# Tuning a nanobody against ribosomal protein uL23

The site on the large ribosomal subunit protein uL23 from Gemmatimonadota poses a mixed chemical problem. Aromatic and aliphatic side chains lie alongside acidic residues and polar backbone. A binder has to cover the oily parts while replacing the hydrogen bonds that polar groups lose when water is displaced.

Target sequence: MSSLYRTIVRPLITERTSAAYQDRGEYTFEVAPDATKLNIKEAVERLFGVKVTGVWTSIARGKARRVGQSIGRRPHTKKAIVKLRDGDTIAIFEG

Starting nanobody (VHH): EVQLVESGGGLVQPGGSLRLSCAASGFSFGDGYMIGWVRRAPGKGEELVARIHPYFDVTSYADSVKGRFTISADISKNTAYLQMNSLRVEDTAVYYCARIPPVVFGGRITYDYWGQGTLVTVSS

Modelled complex:
Amino acid sequence: MSSLYRTIVRPLITERTSAAYQDRGEYTFEVAPDATKLNIKEAVERLFGVKVTGVWTSIARGKARRVGQSIGRRPHTKKAIVKLRDGDTIAIFEG
Amino acid sequence: EVQLVESGGGLVQPGGSLRLSCAASGFSFGDGYMIGWVRRAPGKGEELVARIHPYFDVTSYADSVKGRFTISADISKNTAYLQMNSLRVEDTAVYYCARIPPVVFGGRITYDYWGQGTLVTVSS
């Protein structure tokens, strides 16, 4: 069993994602590159005690390359936008 | 079974510093709860001074203390801290450590467990 924290790497709290939260009820997280939408839904529901009604993901190739003596893989960055059942909010995003 | 134990309060002069500690037992800081410091002064309601999500290290502060107080947490010690600098007389209060469930219905933060409080007095 992987830790729920392996699936949800961090919340993304910026001016833009705060506007998405406030305007559209959309919560943005960085997630593990191999996380499926189902994994993300379950992790958010268990970590925050909410009901998820939608998950959208995007994958971005890492910008930074390793330079030097070791073999480096490009880090994969995967983001998820999560929509909650009406009335549910996540306390960590409250300002 | 869940317990929060505050320490570090005392008497200090204006401009001074104190560090409060909140040792938690009965749950782990990895369990998704946030920890808040709430203060109560005579004749005033409760004020959430600072809060932290220990795992993600996400913090928030009341405007009255922003720039002067710093909340932190050590997951390995299951302990949260409030570093209070540049203390003012109006900071005099009993400071409580409180546990905040990760979900809020209707946008309201709630507190499900409280410590006993530690008194901070800022006086000349």

All structures and binding outcomes here are computed predictions, with no experimental measurements behind them. Residues are numbered sequentially along each chain, without an antibody scheme. Each design mutates the best nanobody so far, called the working design, in its binding loops (CDR1 to CDR3).

Design 1. Y55W enlarges an aromatic ring in CDR2, and G106R adds a positive side chain to CDR3. The starting nanobody has no reliable pose, so the old contacts are unknown. The pair is predicted to bind better and becomes the working design. W55 rests against target Y5, and R106 forms a backbone-to-backbone hydrogen bond with target G87. The broader ring or a less flexible CDR3 could be responsible.

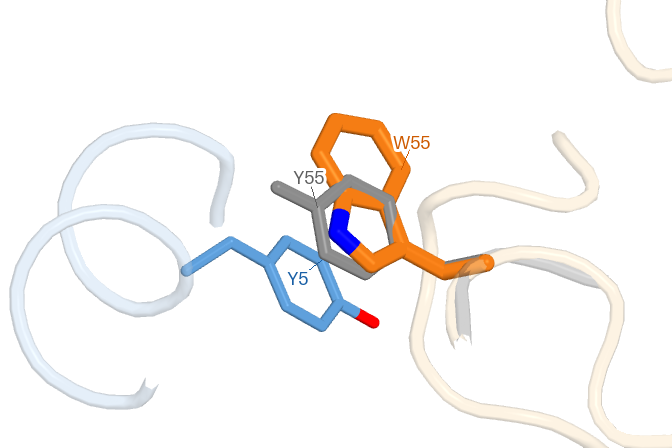
Y55W beside target Y5, with the old side chain gray, the new one orange and target residues blue. Dashes in these pictures mark polar contacts in a single prediction; the text follows the consensus of the predictions, so the two can differ.

Design 2. R51W and F56R both alter CDR2. R51 hydrogen-bonds to the backbone of target A91 and E94, while F56 sits among target Y5, V9, R10, P11, F48 and I92. The result is predicted to bind far worse and is discarded. No dependable pose emerges. Placing a charge in largely hydrophobic surroundings is a plausible cause, though the bulk of W51 may also matter.

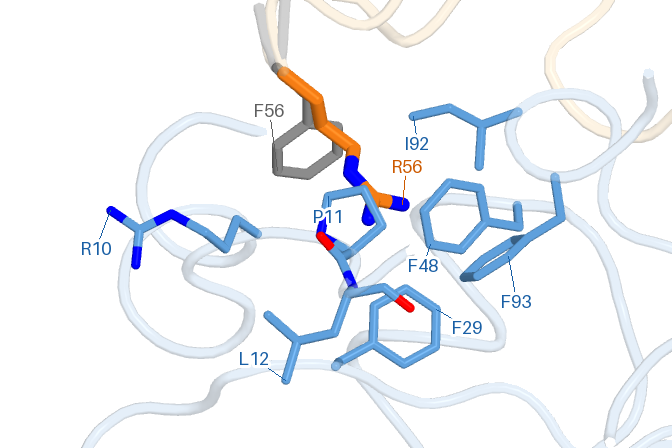
F56R laid onto the earlier design's pose, near target R10, P11, F48 and I92.

Design 3. V104Y and G107L enlarge two CDR3 residues. V104 hydrogen-bonds through its backbone to target T89 and touches T89 and A91, while G107 grazes target T89 and E94. The mutations are predicted to be deleterious and are dropped. The nanobody can no longer be placed with confidence, perhaps because the loop lies too close to the target strand to fit larger groups.

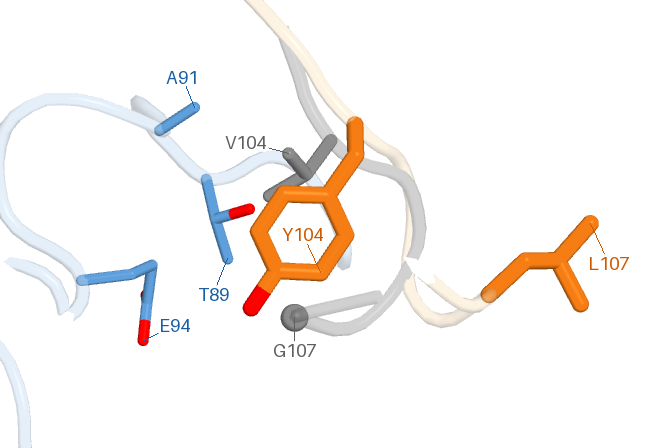
V104Y and G107L with target T89, A91 and E94.

Design 4. G32Y puts a ring on a CDR1 glycine whose backbone hydrogen-bonds to target Y5. This design is predicted to bind worse, so glycine stays. Its pose is uncertain, but the single mutation suggests that the position needs either a very small residue or glycine's unusual backbone freedom.

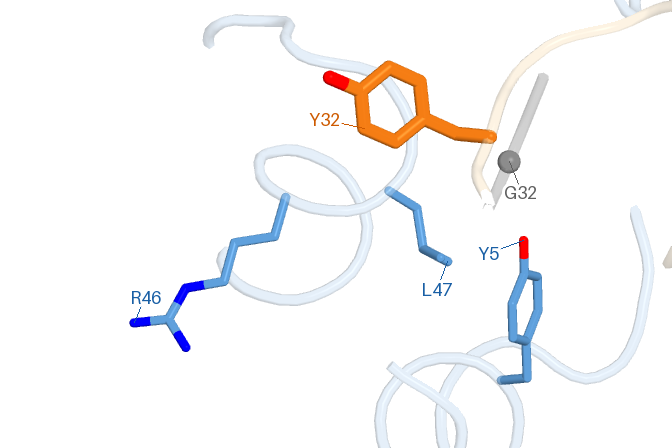
G32Y near target Y5, R46 and L47.

Design 5. V104A trims the CDR3 valine that lies against target T89 and A91. It is predicted to bind far better and becomes the working design. A104 keeps the valine's contacts and backbone hydrogen bonds. Elsewhere, V103 gains a backbone-to-backbone bond with target F48, R51 bonds to the backbone of target I92, and F56 reaches target L47. Removing two methyl groups probably lets both loops settle closer.

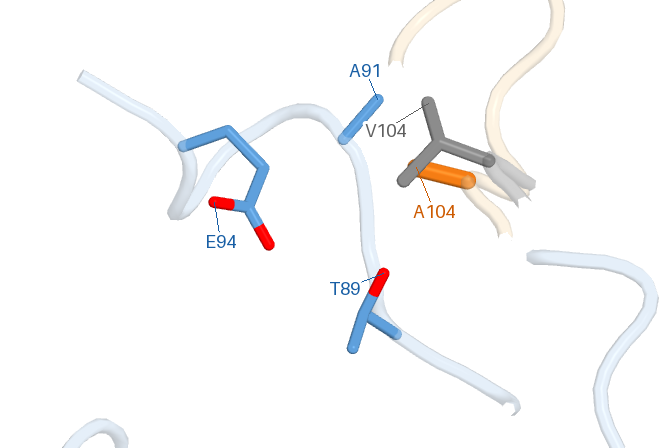
V104A beside target T89, A91 and E94.

Design 6. W55R and V103R introduce two arginines. W55 leans on target Y5, and V103 covers target G49 and V50. The combination is predicted to be damaging and is set aside. R55 touches target Y5 and bonds to its backbone, and R103 adds a salt bridge to target D88, but G32 and F56 lose their contacts with Y5. The new polar interactions may not repay the disturbance and the cost of shedding water.

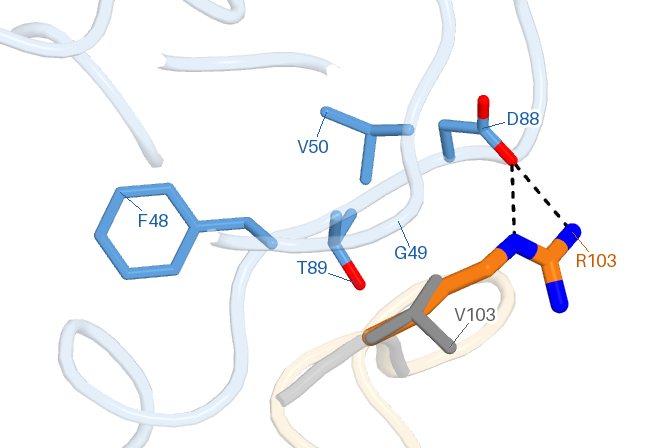
V103R with target F48, G49, V50 and D88.

Design 7. W55I and F105R replace the rings that touch target Y5 and G87, respectively. Binding is predicted to be worse, and neither mutation is kept. I55 still meets target Y5, but the backbone bonds from G30 and G32 to that tyrosine disappear. R105 pairs with target D88 while also approaching target R85, so repulsion may offset the salt bridge.

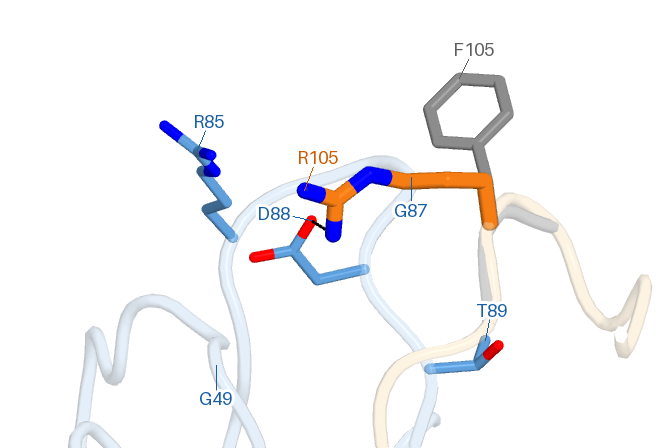
F105R near target R85, G87 and D88.

Design 8. W55L and V103A shrink the side chains that contact target Y5 and target G49 and V50, respectively. The pair is predicted to be deleterious, leaving the working design unchanged. L55 still touches target Y5. A103 keeps its backbone bond to target F48 but no longer covers G49 and V50. Less buried nonpolar surface at either position could explain the loss.

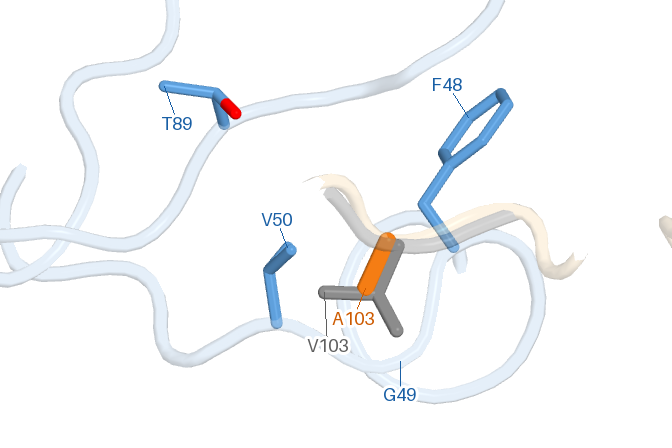
V103A beside target F48, G49 and V50.

Design 9. F56L shrinks the ring nestled among target Y5, V9 to P11, L47, F48 and I92. G107S changes a glycine whose backbone now bonds to target T89. The design is predicted to bind far worse and is not kept. S107 adds a hydrogen bond to target E94, but L56 retains only target Y5 and F48. Leucine probably leaves too much of this hollow empty.

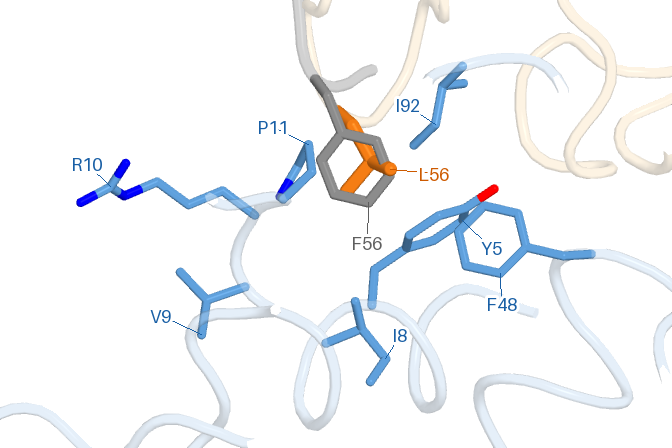
F56L among target Y5, V9, R10, P11, F48 and I92.

Design 10. G32Y returns, this time with I109N in CDR3. G32 bonds to target Y5, and I109 lies against target A91 and E94. Together they are predicted to be strongly damaging and are discarded. Y32 touches target L47 instead, N109 only brushes target A91, and V103 loses its backbone bond to target F48. Lost packing at 109 may compound the penalty already predicted for G32Y alone.

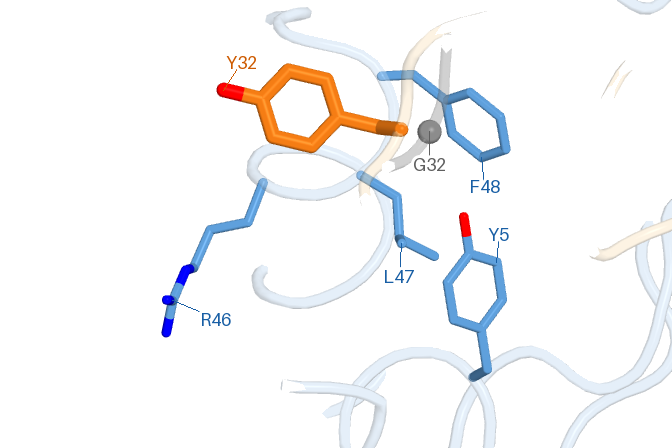
G32Y with target Y5, R46, L47 and F48.

Design 11. F56W enlarges the ring in the hollow around target P11, F48 and I92. The mutation is predicted to be neutral, and the working design keeps phenylalanine. W56 holds all the old contacts, reaches target I8 and hydrogen-bonds to the backbone of target V9, while V58 loses target I13. The hollow seems to accept either aromatic residue, with gains and losses roughly cancelling.

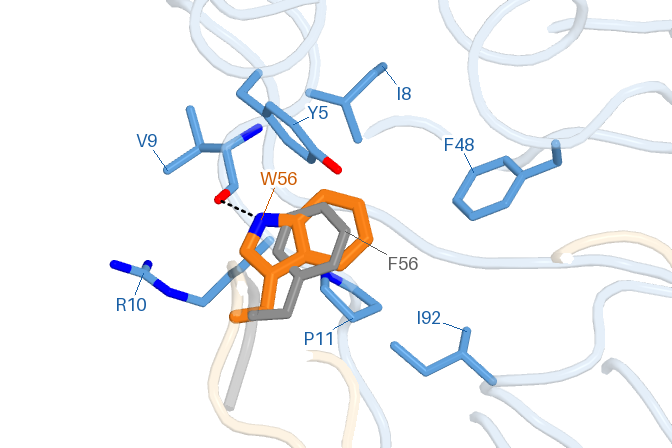
F56W among target Y5, I8, V9, P11, F48 and I92.

Design 12. I100V shortens a CDR3 residue that only skims target A91. It is predicted to be tolerated, with no clear gain, and is not adopted. V100 makes the same marginal contact. R51 loses its bonds to the backbone of target A91 and I92, which suggests that these bonds contribute little overall.

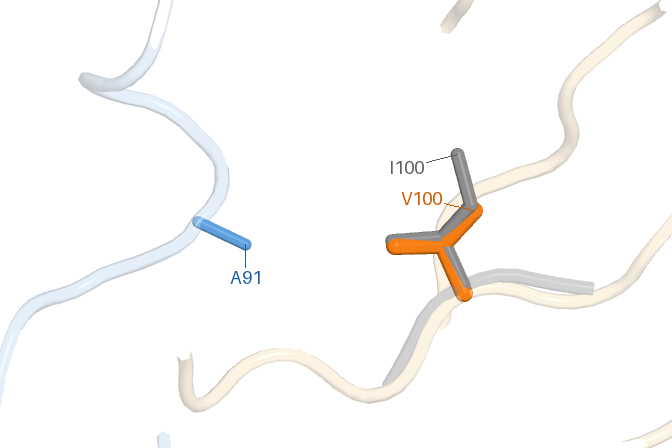
I100V beside target A91.

Design 13. A104G removes the methyl group that touches target T89 and A91. The effect is predicted to be neutral, so alanine remains. G104 loses that packing but preserves the backbone bonds to target T89, and the backbone of F105 adds another. Close approach of the main chain appears to matter more here than side-chain contact.

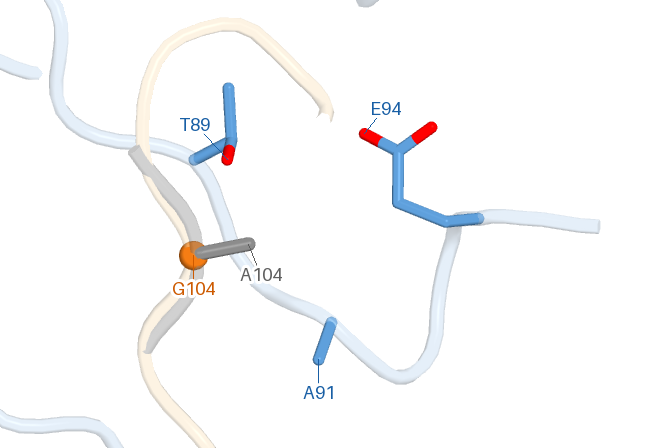
A104G with target T89, A91 and E94.

Design 14. W55L and F56W change neighbouring CDR2 residues, one resting on target Y5 and the other filling the hollow beside it. This design is predicted to bind far worse and is dropped. L55 touches target Y5 and W56 again bonds to target V9, but G30 and G32 lose their bonds to Y5. Since F56W alone is predicted to be neutral, the likely cause is W55L, by itself or in combination with the larger neighbour.

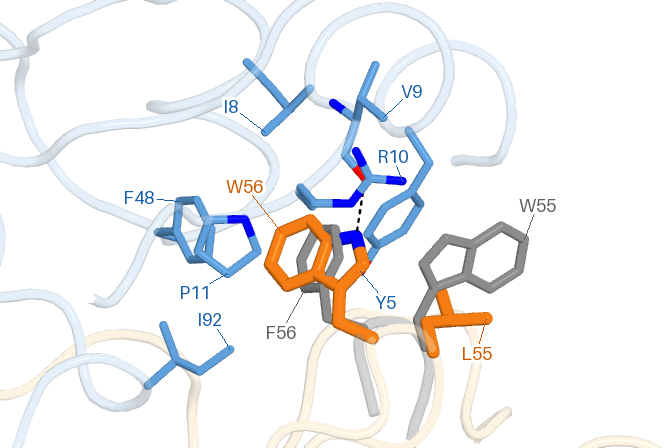
F56W and W55L near target Y5, V9, P11 and F48.

Design 15. G30D in CDR1 and W55L both affect partners of target Y5, which G30 hydrogen-bonds through its backbone and W55 lies against. The mutations are predicted to be strongly deleterious and are not carried forward. L55 keeps contact with the tyrosine, but D30 hardly reaches it, and F56 and V58 lose target L47 and I13, respectively. Loosening two contacts with one residue may shift the surrounding interface.

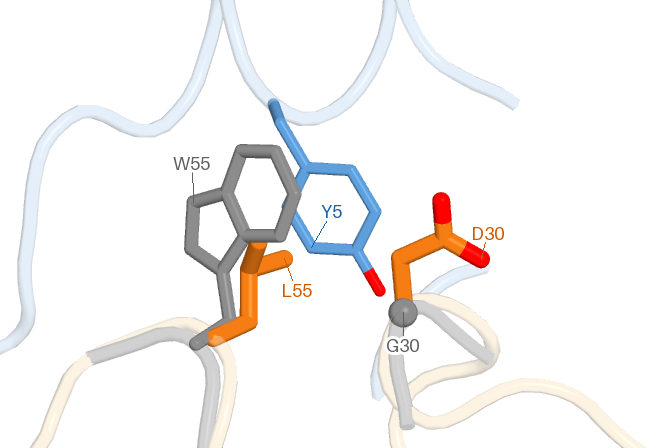
W55L and G30D around target Y5.

Design 16. G30E and A104R put long, charged side chains on residues whose backbones bond to target Y5 and T89, respectively. Predicted binding is far worse, and the working design stands. E30 preserves its bond. R104 loses the bonds to target T89, and V103 loses its bond to target F48. Arginine probably pushes CDR3 away, consistent with a need for a small residue at 104.

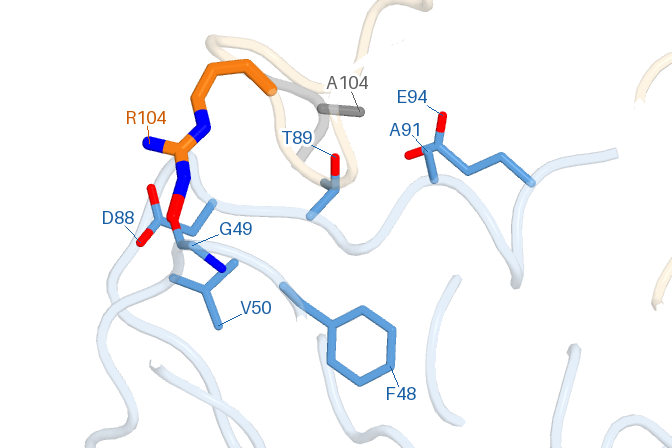
A104R near target F48, G49, T89 and A91.

Design 17. G30E is now paired with R51K. G30 bonds to target Y5, and R51 to the backbone of target A91, I92 and E94. The pair is predicted to be advantageous and becomes the working design. E30 keeps the backbone bond to target Y5, while K51 bonds only to target E94. These contacts do not explain the gain, and neither mutation can be credited alone.

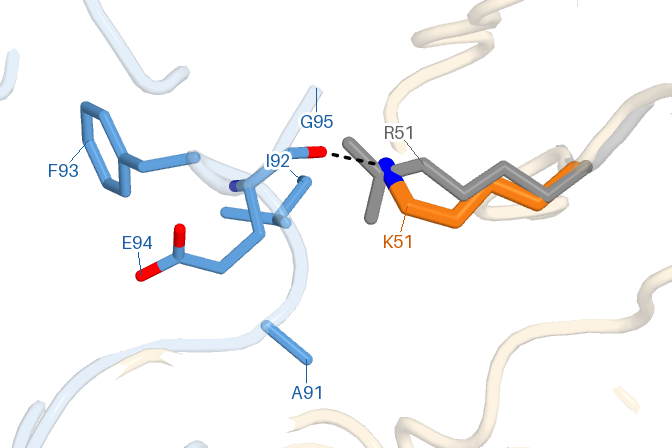
R51K beside target A91, I92 and E94.

Design 18. I100F and F105H alter CDR3, where I100 lightly touches target A91 and F105 lies over target G87. The design is predicted to bind worse and is set aside. F100 makes no stable target contact, and H105 still covers G87. The contacts reveal little, though crowding at 100 or a more polar ring at 105 could contribute.

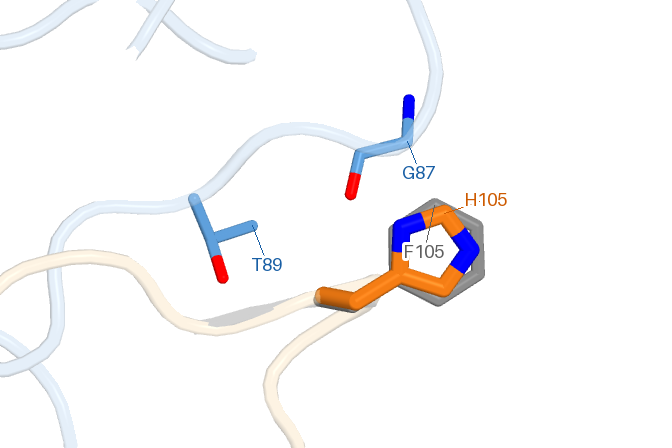
F105H with target G87 and T89.

The best overall is design 17, which carries G30E, R51K, Y55W, V104A and G106R. It is predicted to bind far better than the start, with a confidently modelled interface.

Final nanobody: EVQLVESGGGLVQPGGSLRLSCAASGFSFEDGYMIGWVRRAPGKGEELVAKIHPWFDVTSYADSVKGRFTISADISKNTAYLQMNSLRVEDTAVYYCARIPPVAFRGRITYDYWGQGTLVTVSS

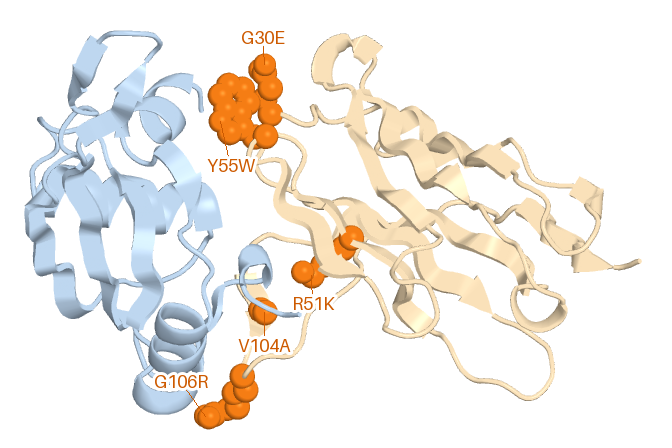
The final complex, with the target pale blue, the nanobody pale orange and side chains that differ from the start as orange spheres.

Against this target, the predictions favor aromatic packing from CDR2 combined with close backbone pairing from CDR3. Nanobody position 56 suits phenylalanine or tryptophan, filling the hollow around target P11, F48 and I92. Tryptophan is favored at 55, against target Y5, which also hydrogen-bonds to the nanobody backbone at 30 and 32. Glycine is preferred to tyrosine at 32, and glutamate at 30 is favored together with lysine at 51.

In CDR3, the predictions favor alanine or glycine at 104, apparently so that the backbone from 102 to 107 can bond with target F48, G87, T89 and A91. Hydrophobic V103, F105 and I109 pack around this stretch, and R106 forms a salt bridge with target D86 in the final model, although none of these four is tested alone. The predictions argue against bulk at 104, non-aromatic residues at 55 or 56, and new salt bridges or hydrogen bonds gained at the expense of packing and backbone pairing.